# Substitutions in a minibinder for acylphosphatase

The target is an acylphosphatase from Hexapoda.

Target sequence: MSSSSSSEEGLVRVDFKVFGRVQGVFFRKFTQKEGRTLGLRGYCRNTSEGTVAGVLEGPIAKVEQMKGWLQTVGSPQSRIDRAEFSLATPIPDYSFKGLFGIERTL

Starting binder sequence: YKNYNAKEMYERLDEIESLIIDGKASEEELAEYMDVATRIIKEQGDYDVAGDLKEVAEYLYRYGSDEVKEMAKEVLIEL

Predicted starting complex, target first:
């Protein structure tokens, strides 16, 4: 039932890293909620450098919406200084089987 | 609070976090969050949750009932 098809055509992958006051403000949980609302798969995690990093997979239109959210919105108590993104890479299918998630530790 | 194993602690944490970000967590659920997150830190050695725990504890220290404020104070002292 969930086979890929439609006018959006294909899936892309983007890696991201968000800089600023983004740890200890529920940033990852809000990211998970937004990613799931947009139908994206992937994950986010805290890094030892104080950033939040992860992966977005999905239709390019939804990935672009999520990139905008990560650059300008974030969690209510966050301060986003900047976000870095890889080039969108076409993928034949999702690498992740479940809903967008949070990767904890390491 | 309920005696969770490791997997159950993370599942419960995730459930309460959803309530928190939706603005639906009760004071009792926030107090449970403090207990579960503290146990994750102490029992699993996982300090990834410490920042979010501090945020909840600061809120409860300021706005919680007297009993919950004392719980929050203890958490903040240990962080």
């Amino acid at each position: 039932m969930s086979s890929s098809s439609s006018s959006e055509e294909g899936l892309v992958r983007v890696d991201f890293k968000v800089f600023g006051r983004v740890q200890g403000v529920f940033f990852r949980k809000f990211t998970q909620k937004e990613g799931r609302t947009l139908g994206l798969r992937g994950y986010c995690r805290n890094t030892s450098e104080g950033t939040v990093a992860g992966v977005l997979e999905g239709p390019i239109a939804k990935v672009e919406q999520m990139k905008g959210w990560l650059q300008t919105v974030g969690s209510p108590q966050s301060r986003i200084d900047r976000a870095e993104f890889s080039l969108a890479t076409p993928i034949p299918d999702y690498s992740f089987k479940g809903l967008f998630g949070i990767e904890r530790t390491l | 609070y309920k005696n969770y194993n490791a997997k159950e602690m993370y599942e419960r944490l995730d459930e309460i976090e959803s309530l928190i970000i939706d603005g639906k967590a009760s004071e009792e659920e926030l107090a449970e969050y403090m207990d579960v997150a503290t146990r994750i830190i102490k029992e699993q050695g996982d300090y990834d949750v410490a920042g979010d725990l501090k945020e909840v504890a600061e809120y409860l220290y300021r706005y919680g009932s007297d009993e919950v404020k004392e719980m929050a104070k203890e958490v903040l002292i240990e962080l």

Every structure and binding outcome here is a computational prediction, and none comes from an assay.

## Design 1

Substituting Y to D at position 10 and D to S at position 48 of the starting binder is likely beneficial for binding. On helix 1, the binder's Y10 lies against the target's R104, whereas D10 forms a salt bridge with it. On helix 3, the binder's D48 pairs with the target's R28 and R104 and hydrogen bonds to N46. S48 instead bonds through its own backbone to the target's R28 and N46, and also bonds to the backbone of R104.

The small serine may let the chains sit closer, though this design cannot divide the credit. Both substitutions enter the template, the best design so far, on which the next is built.

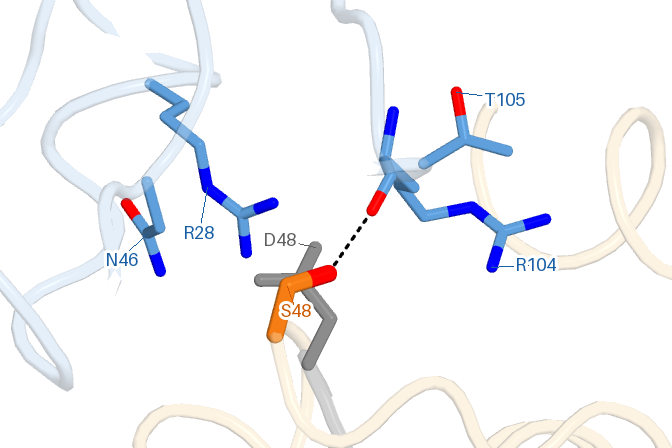
D to S at position 48 near the target's R28, N46, R104 and T105, with the old side chain gray, the new one orange and target residues blue. Dashes in these pictures mark polar contacts in a single prediction; the description keeps to bonds found in a majority of the models.

## Design 2

With Q to M at position 44 and D to T at position 46, predicted affinity falls sharply. The binder's Q44, on helix 2, grazes the target's R104, and its D46, in the following loop, rests against that arginine in a salt bridge. Neither replacement keeps a lasting contact. The pose shifts, and the binder's E17 and Y33 leave the target's F26. Removing a charge partner for R104 is a plausible cause, but the methionine may also contribute. The template stays.

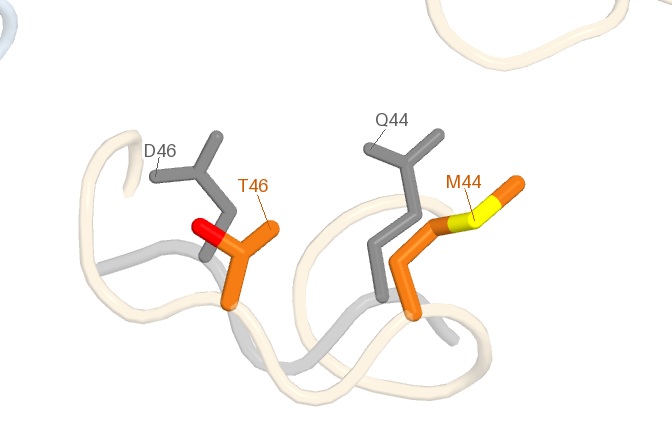
Q to M at position 44 and D to T at position 46, with the old binder laid onto the new pose and no target residue near enough to draw.

## Design 3

The variant with D to Y at position 22 shows a large loss in computed affinity. The binder's D22, on helix 1, forms a salt bridge with the target's K33, and with tyrosine there the complex cannot be modelled reliably. The lysine probably favors a compact, negative partner over a bulky neutral ring. The template keeps D22.

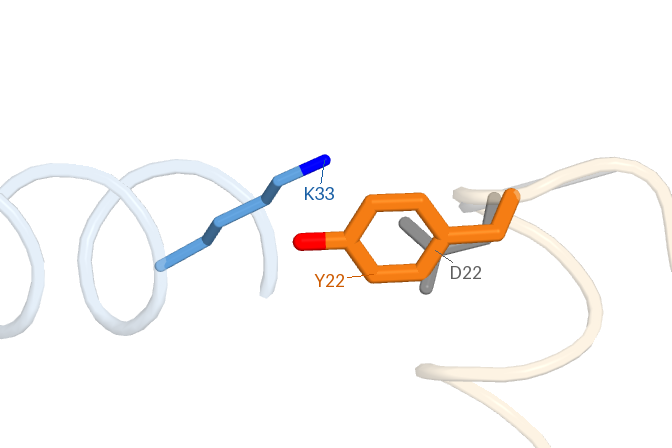
D to Y at position 22 beside the target's K33, with the variant laid onto the earlier design's pose.

## Design 4

The binder with D to E at position 14 and S to T at position 48 is expected to bind far less avidly than the template. The binder's D14 holds the target's K29 through a salt bridge and a backbone hydrogen bond, while E14 holds nothing consistently. T48 loses the serine's hydrogen bonds and only brushes the target's R104, and the binder adopts a different pose. Each substitution adds just one carbon, which suggests that at least one site has strict geometry. Neither is kept.

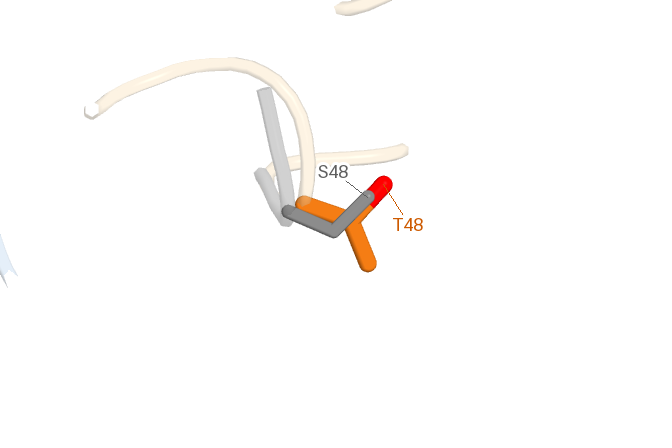
S to T at position 48, with the old binder laid onto the new pose and no target residue near enough to draw.

## Design 5

Relative to the template, E to R at position 58 is likely to help binding. Neither side chain at this helix 3 position makes a persistent contact with the target, so the contacts do not explain the gain. Reversing a charge could act indirectly, within this acidic binder, but that is conjecture. R58 joins the template.

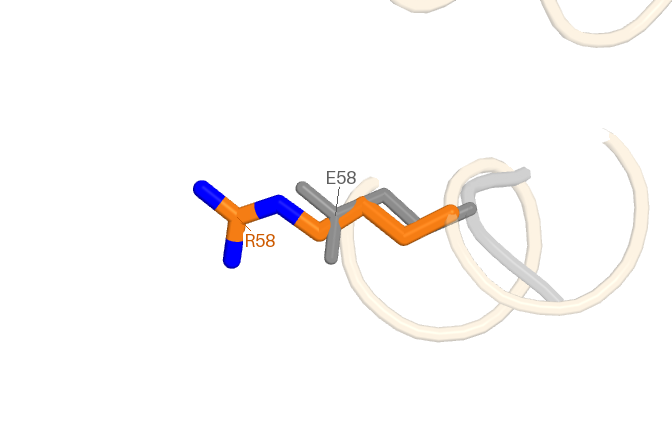
E to R at position 58, with no target residue near enough to draw.

## Design 6

After Y to M at position 1, predicted affinity holds about level. The binder's first residue has no regular contact with the target in either form, which fits the result. A hydrogen bond appears between the binder's Q44 and the target's R104 without an evident benefit. The template keeps Y1.

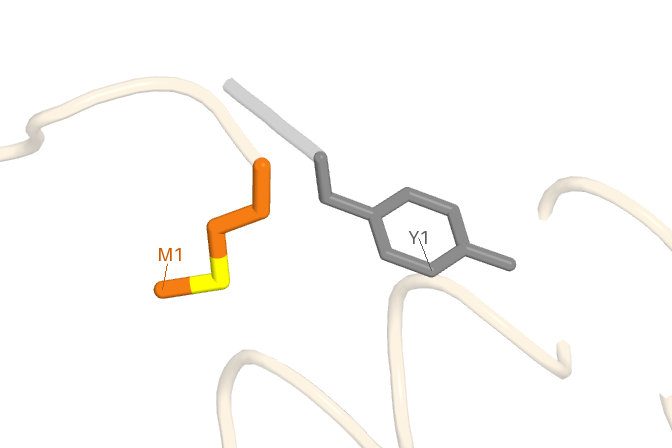
Y to M at position 1, with no target residue near enough to draw.

## Design 7

Combining S to D at position 18 with I to L at position 40 gives a loss in computed affinity. On helix 1, the binder's S18 hydrogen bonds to the target's K29, and D18 turns this into a salt bridge. On helix 2, L40 gives up the contact I40 has with the target's R104.

The binder's D14 and E17 now pair with that arginine while its D46 stops doing so, and its I21 and Y33 lose the target's F26. The new charge pairs may not repay the lost nonpolar contact. Both substitutions are dropped.

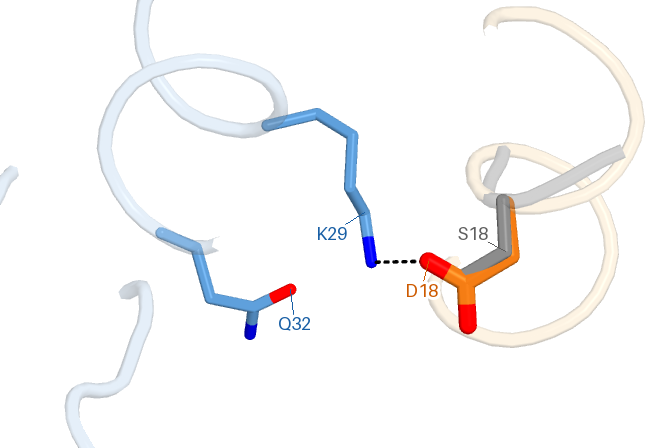
S to D at position 18 near the target's K29 and Q32.

## Design 8

The binder with E to T at position 55 should bind more avidly than the template, according to the prediction. The binder's E55, on helix 3, only skims the target's G24, whereas T55 hydrogen bonds to its backbone. Glycine has no side chain to pair with, so a short hydroxyl-bearing residue probably suits this loop better than a long, flexible acid. T55 is carried forward.

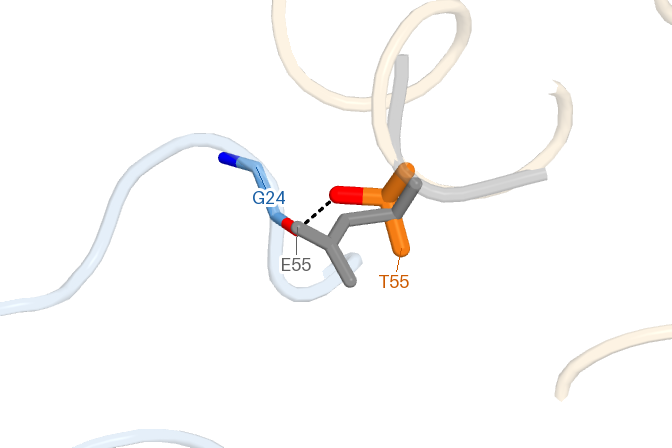
E to T at position 55 beside the target's G24.

## Design 9

Substituting S to D at position 48 is likely detrimental to binding. Restoring the binder's original aspartate recovers a salt bridge with the target's R28 and keeps contact with R104. It forfeits the hydrogen bonds to the target's R28, N46 and R104 and the contact with L106, and the binder's I40 leaves R104. This isolated reversal supports a role for serine in the gain of design 1, and suggests that close fit outweighs charge here. S48 stays.

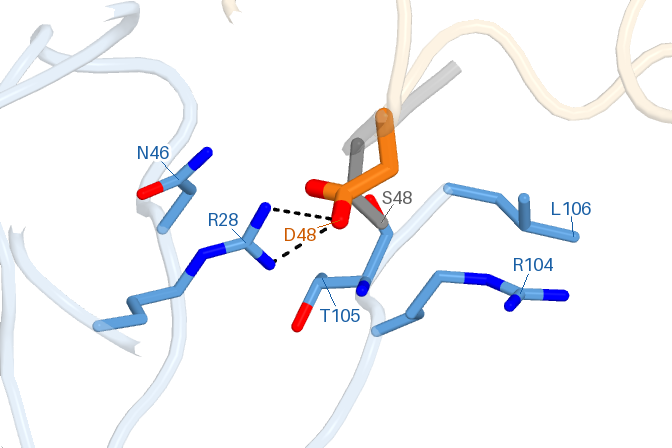
S to D at position 48 among the target's R28, N46, R104, T105 and L106.

## Design 10

With L to I at position 13 and E to I at position 17, modelled affinity decreases steeply. On helix 1, the binder's L13 lightly touches the target's R104, and I13 does not. I17 lies against the target's F26 and K29, as E17 does, but has no negative charge to offer this basic surface. The binder's D14 also loses its backbone bond to the target's K29, and its I21 loses the target's K33. Side chains that branch near the backbone may disturb how the helix sits. Neither substitution is kept.

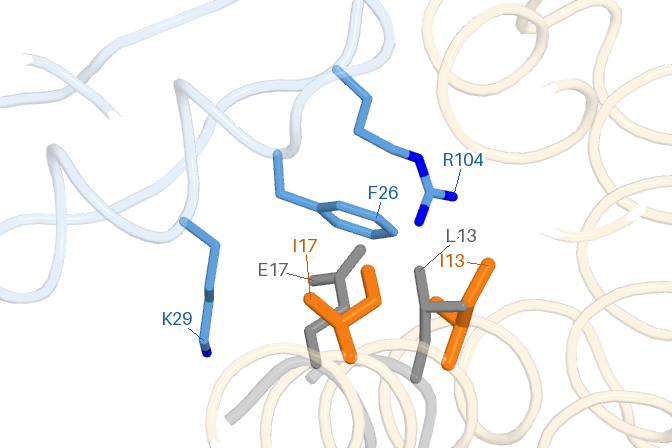
L to I at position 13 and E to I at position 17 near the target's F26, K29 and R104.

## Design 11

The variant with I to T at position 20 and Y to D at position 33 shows a large drop in predicted affinity. The binder's I20, on helix 1, and Y33, on helix 2, both press against the target's F26. With both made smaller and more polar, no dependable binding arrangement emerges. The phenyl ring probably needs nonpolar surroundings, although either substitution could be responsible. The template is unchanged.

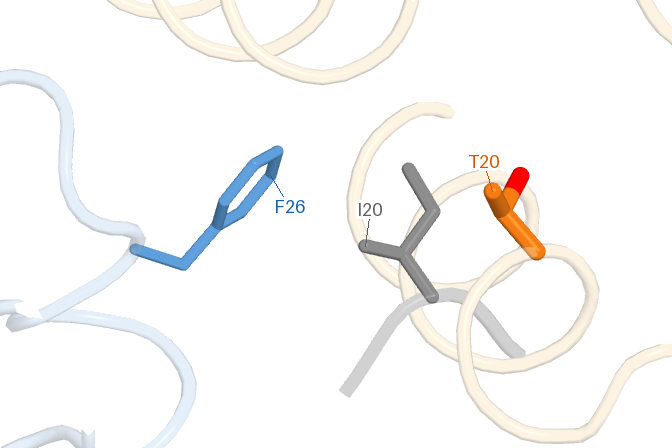
I to T at position 20 beside the target's F26, with the variant laid onto the earlier design's pose.

## Design 12

The binder with D to W at position 52 is predicted to bind much less avidly than the template. The binder's D52, on helix 3, nestles against the target's G24 and F26, hydrogen bonds to the backbone of V25 and F26, and forms a salt bridge with R28. Tryptophan leaves the model without a trustworthy complex. A carboxylate can accept bonds from backbone NH groups while pairing with arginine, and a large indole can do neither. D52 stays.

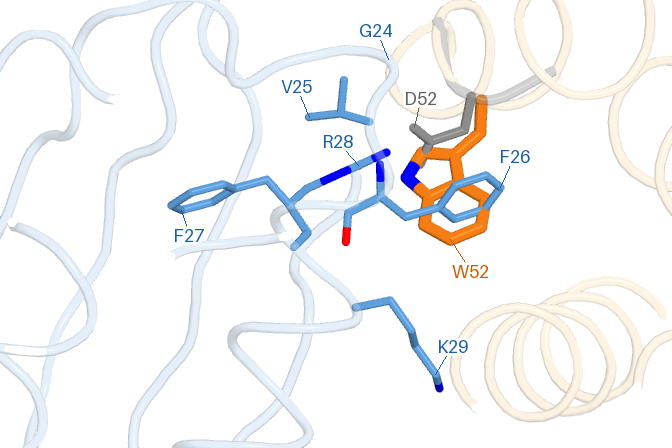
D to W at position 52 near target residues G24 through K29, with the variant laid onto the earlier design's pose.

## Design 13

Together, I to Q at position 21 and D to E at position 46 are likely very harmful to binding. The binder's I21, on helix 1, sits among the target's F26, K29, F30 and K33. Q21 adds a hydrogen bond to the K29 backbone but loses F26. The binder's E46 lies against the target's R104 and T105 without the aspartate's salt bridge, and its I40 and S48 lose the target's R104 and L106, respectively. A polar group beside aromatic rings and an overlong acid could each be costly. Both are dropped.

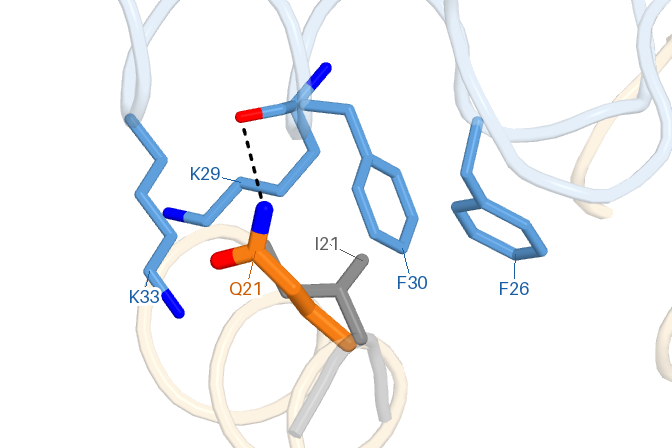
I to Q at position 21 among the target's F26, K29, F30 and K33.

## Design 14

As a result of I to V at position 20, predicted affinity stays about the same. The binder's V20 still meets the target's F26, so the extra carbon of isoleucine appears dispensable when the side chain remains nonpolar. With no clear gain, the template keeps I20.

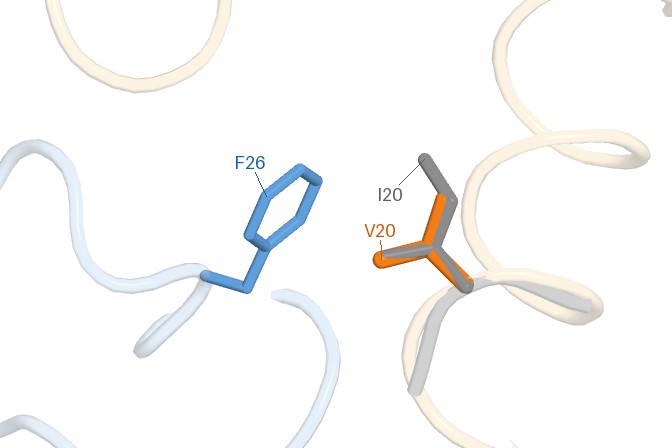
I to V at position 20 beside the target's F26.

## Design 15

The variant with E to V at position 17 gives a large loss in computed affinity. The binder's E17 lies along the target's F26 and K29, and with valine the binder's placement becomes uncertain. Together with the isoleucine in design 10, this suggests that a branched hydrophobic residue cannot replace glutamate, whose flexible stem can meet the ring while its charge complements nearby basic residues. E17 stays.

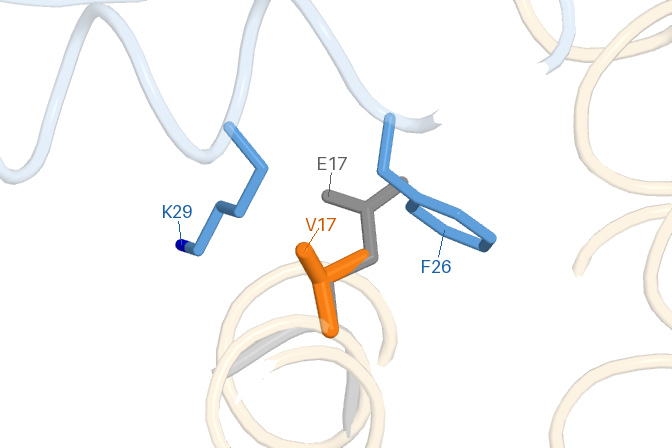
E to V at position 17 near the target's F26 and K29, with the variant laid onto the earlier design's pose.

## Design 16

The binder with S to N at position 48 and D to N at position 52 is expected to bind far more weakly than the template. N48 keeps the serine's hydrogen bonds and adds bonds to the target's R28 and N46, but loses L106. N52 keeps the bonds to the backbone of the target's V25 and F26, but not the R28 salt bridge. The binder's Y33 and V56 also leave the target's F26. Extra hydrogen bonds apparently cannot offset lost charge, added bulk, or both. Neither substitution is kept.

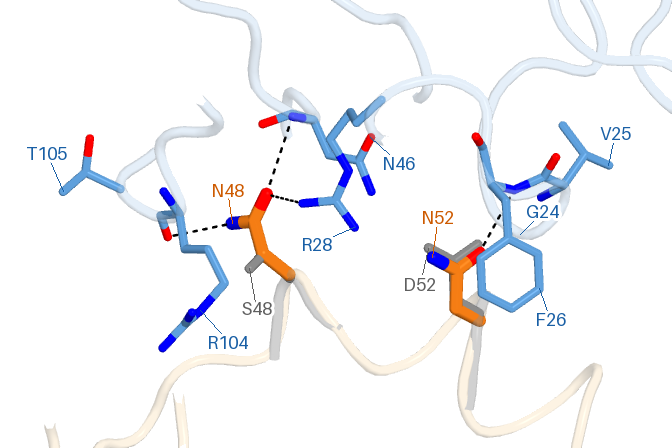
S to N at position 48 and D to N at position 52 near the target's G24, V25, F26, R28, N46 and R104.

## Design 17

Relative to the template, V to I at position 49 is likely about neutral for binding. The binder's V49, on helix 3, is only just in reach of the target's R28 and R104, while I49 rests more fully against R104. The extra carbon seems to fit without adding much. V49 stays.

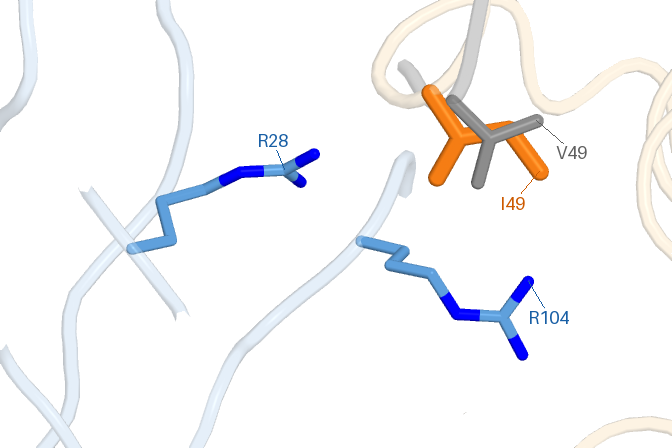
V to I at position 49 near the target's R28 and R104.

## Design 18

With D to Y at position 10 and I to L at position 40, computed affinity roughly holds. The binder's Y10 lies against the target's R104 in place of a salt bridge, and L40 again loses that arginine. The binder's D46 also lets go of it and S48 loses its bond to the R104 backbone, but E17 gains a salt bridge to R104 and S48 a bond to the target's R28.

R104 thus seems able to trade partners. Since L40 is tolerated here, D18 becomes the likelier cause of the loss in design 7, though it is never tested alone. The template is unchanged.

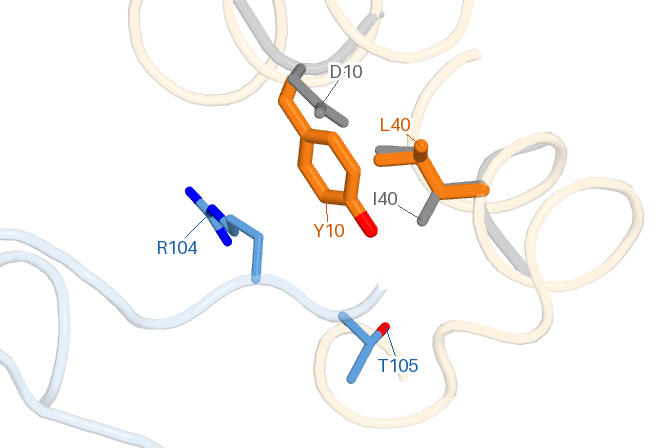
D to Y at position 10 and I to L at position 40 near the target's R104 and T105.

## Design 19

The variant with D to M at position 52 shows a severe loss in predicted affinity. Methionine cannot reproduce the aspartate's hydrogen bonds to the backbone of the target's V25 and F26 or its salt bridge with R28, and no convincing complex is found. Since flexible methionine fares like bulky tryptophan, and asparagine also features in a large loss, the carboxylate itself probably matters. D52 stays.

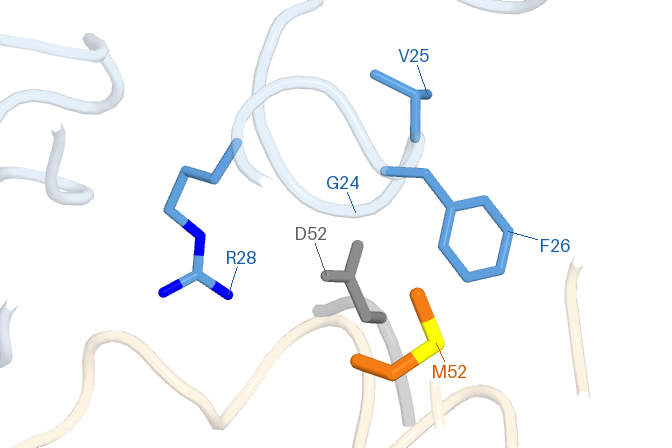
D to M at position 52 near the target's G24, V25, F26 and R28, with the variant laid onto the earlier design's pose.

## What the predictions favor

The best overall is design 8, which carries D10, S48, T55 and R58. It is predicted to bind far better than the starting binder, and its interface is modelled with confidence.

Final binder sequence: YKNYNAKEMDERLDEIESLIIDGKASEEELAEYMDVATRIIKEQGDYSVAGDLKTVARYLYRYGSDEVKEMAKEVLIEL

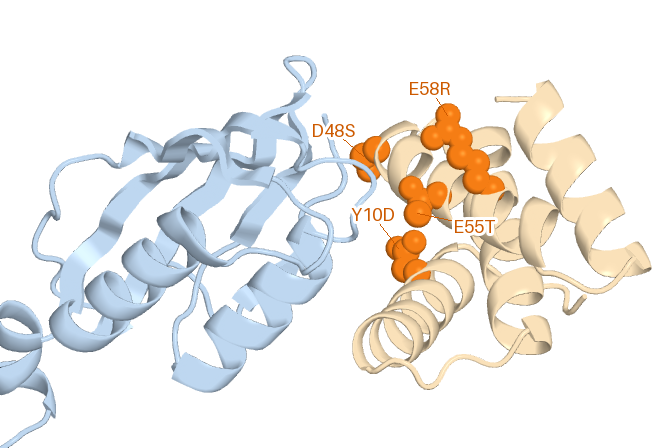
The whole final complex, with the target pale blue, the binder pale orange and side chains that differ from the start as orange spheres.

The predictions favor nonpolar cover for the target's F26, supplied by the binder's I20, I21, Y33 and V56 and the stem of E17. Valine also serves at position 20. On helix 3, they favor aspartate at 52 for the target's loop backbone and R28, a small serine at 48 for its R28, N46 and R104, and threonine at 55 for its G24. Arginine at 58 is favored for reasons the contacts do not reveal.

The target's basic residues are best met by well-placed partners: the binder's D14 and S18 for K29, its D22 for K33, and its D10, I40, Q44 and D46 for R104, where some rearrangement is tolerated.

The predictions argue against removing the acids at binder positions 17, 22 and 52, or enlarging S48. Paired substitutions also caution against polar replacements around the target's F26 and against lengthening the binder's D14 or D46. An added salt bridge or hydrogen bond is no assurance of a predicted gain when the surrounding fit suffers.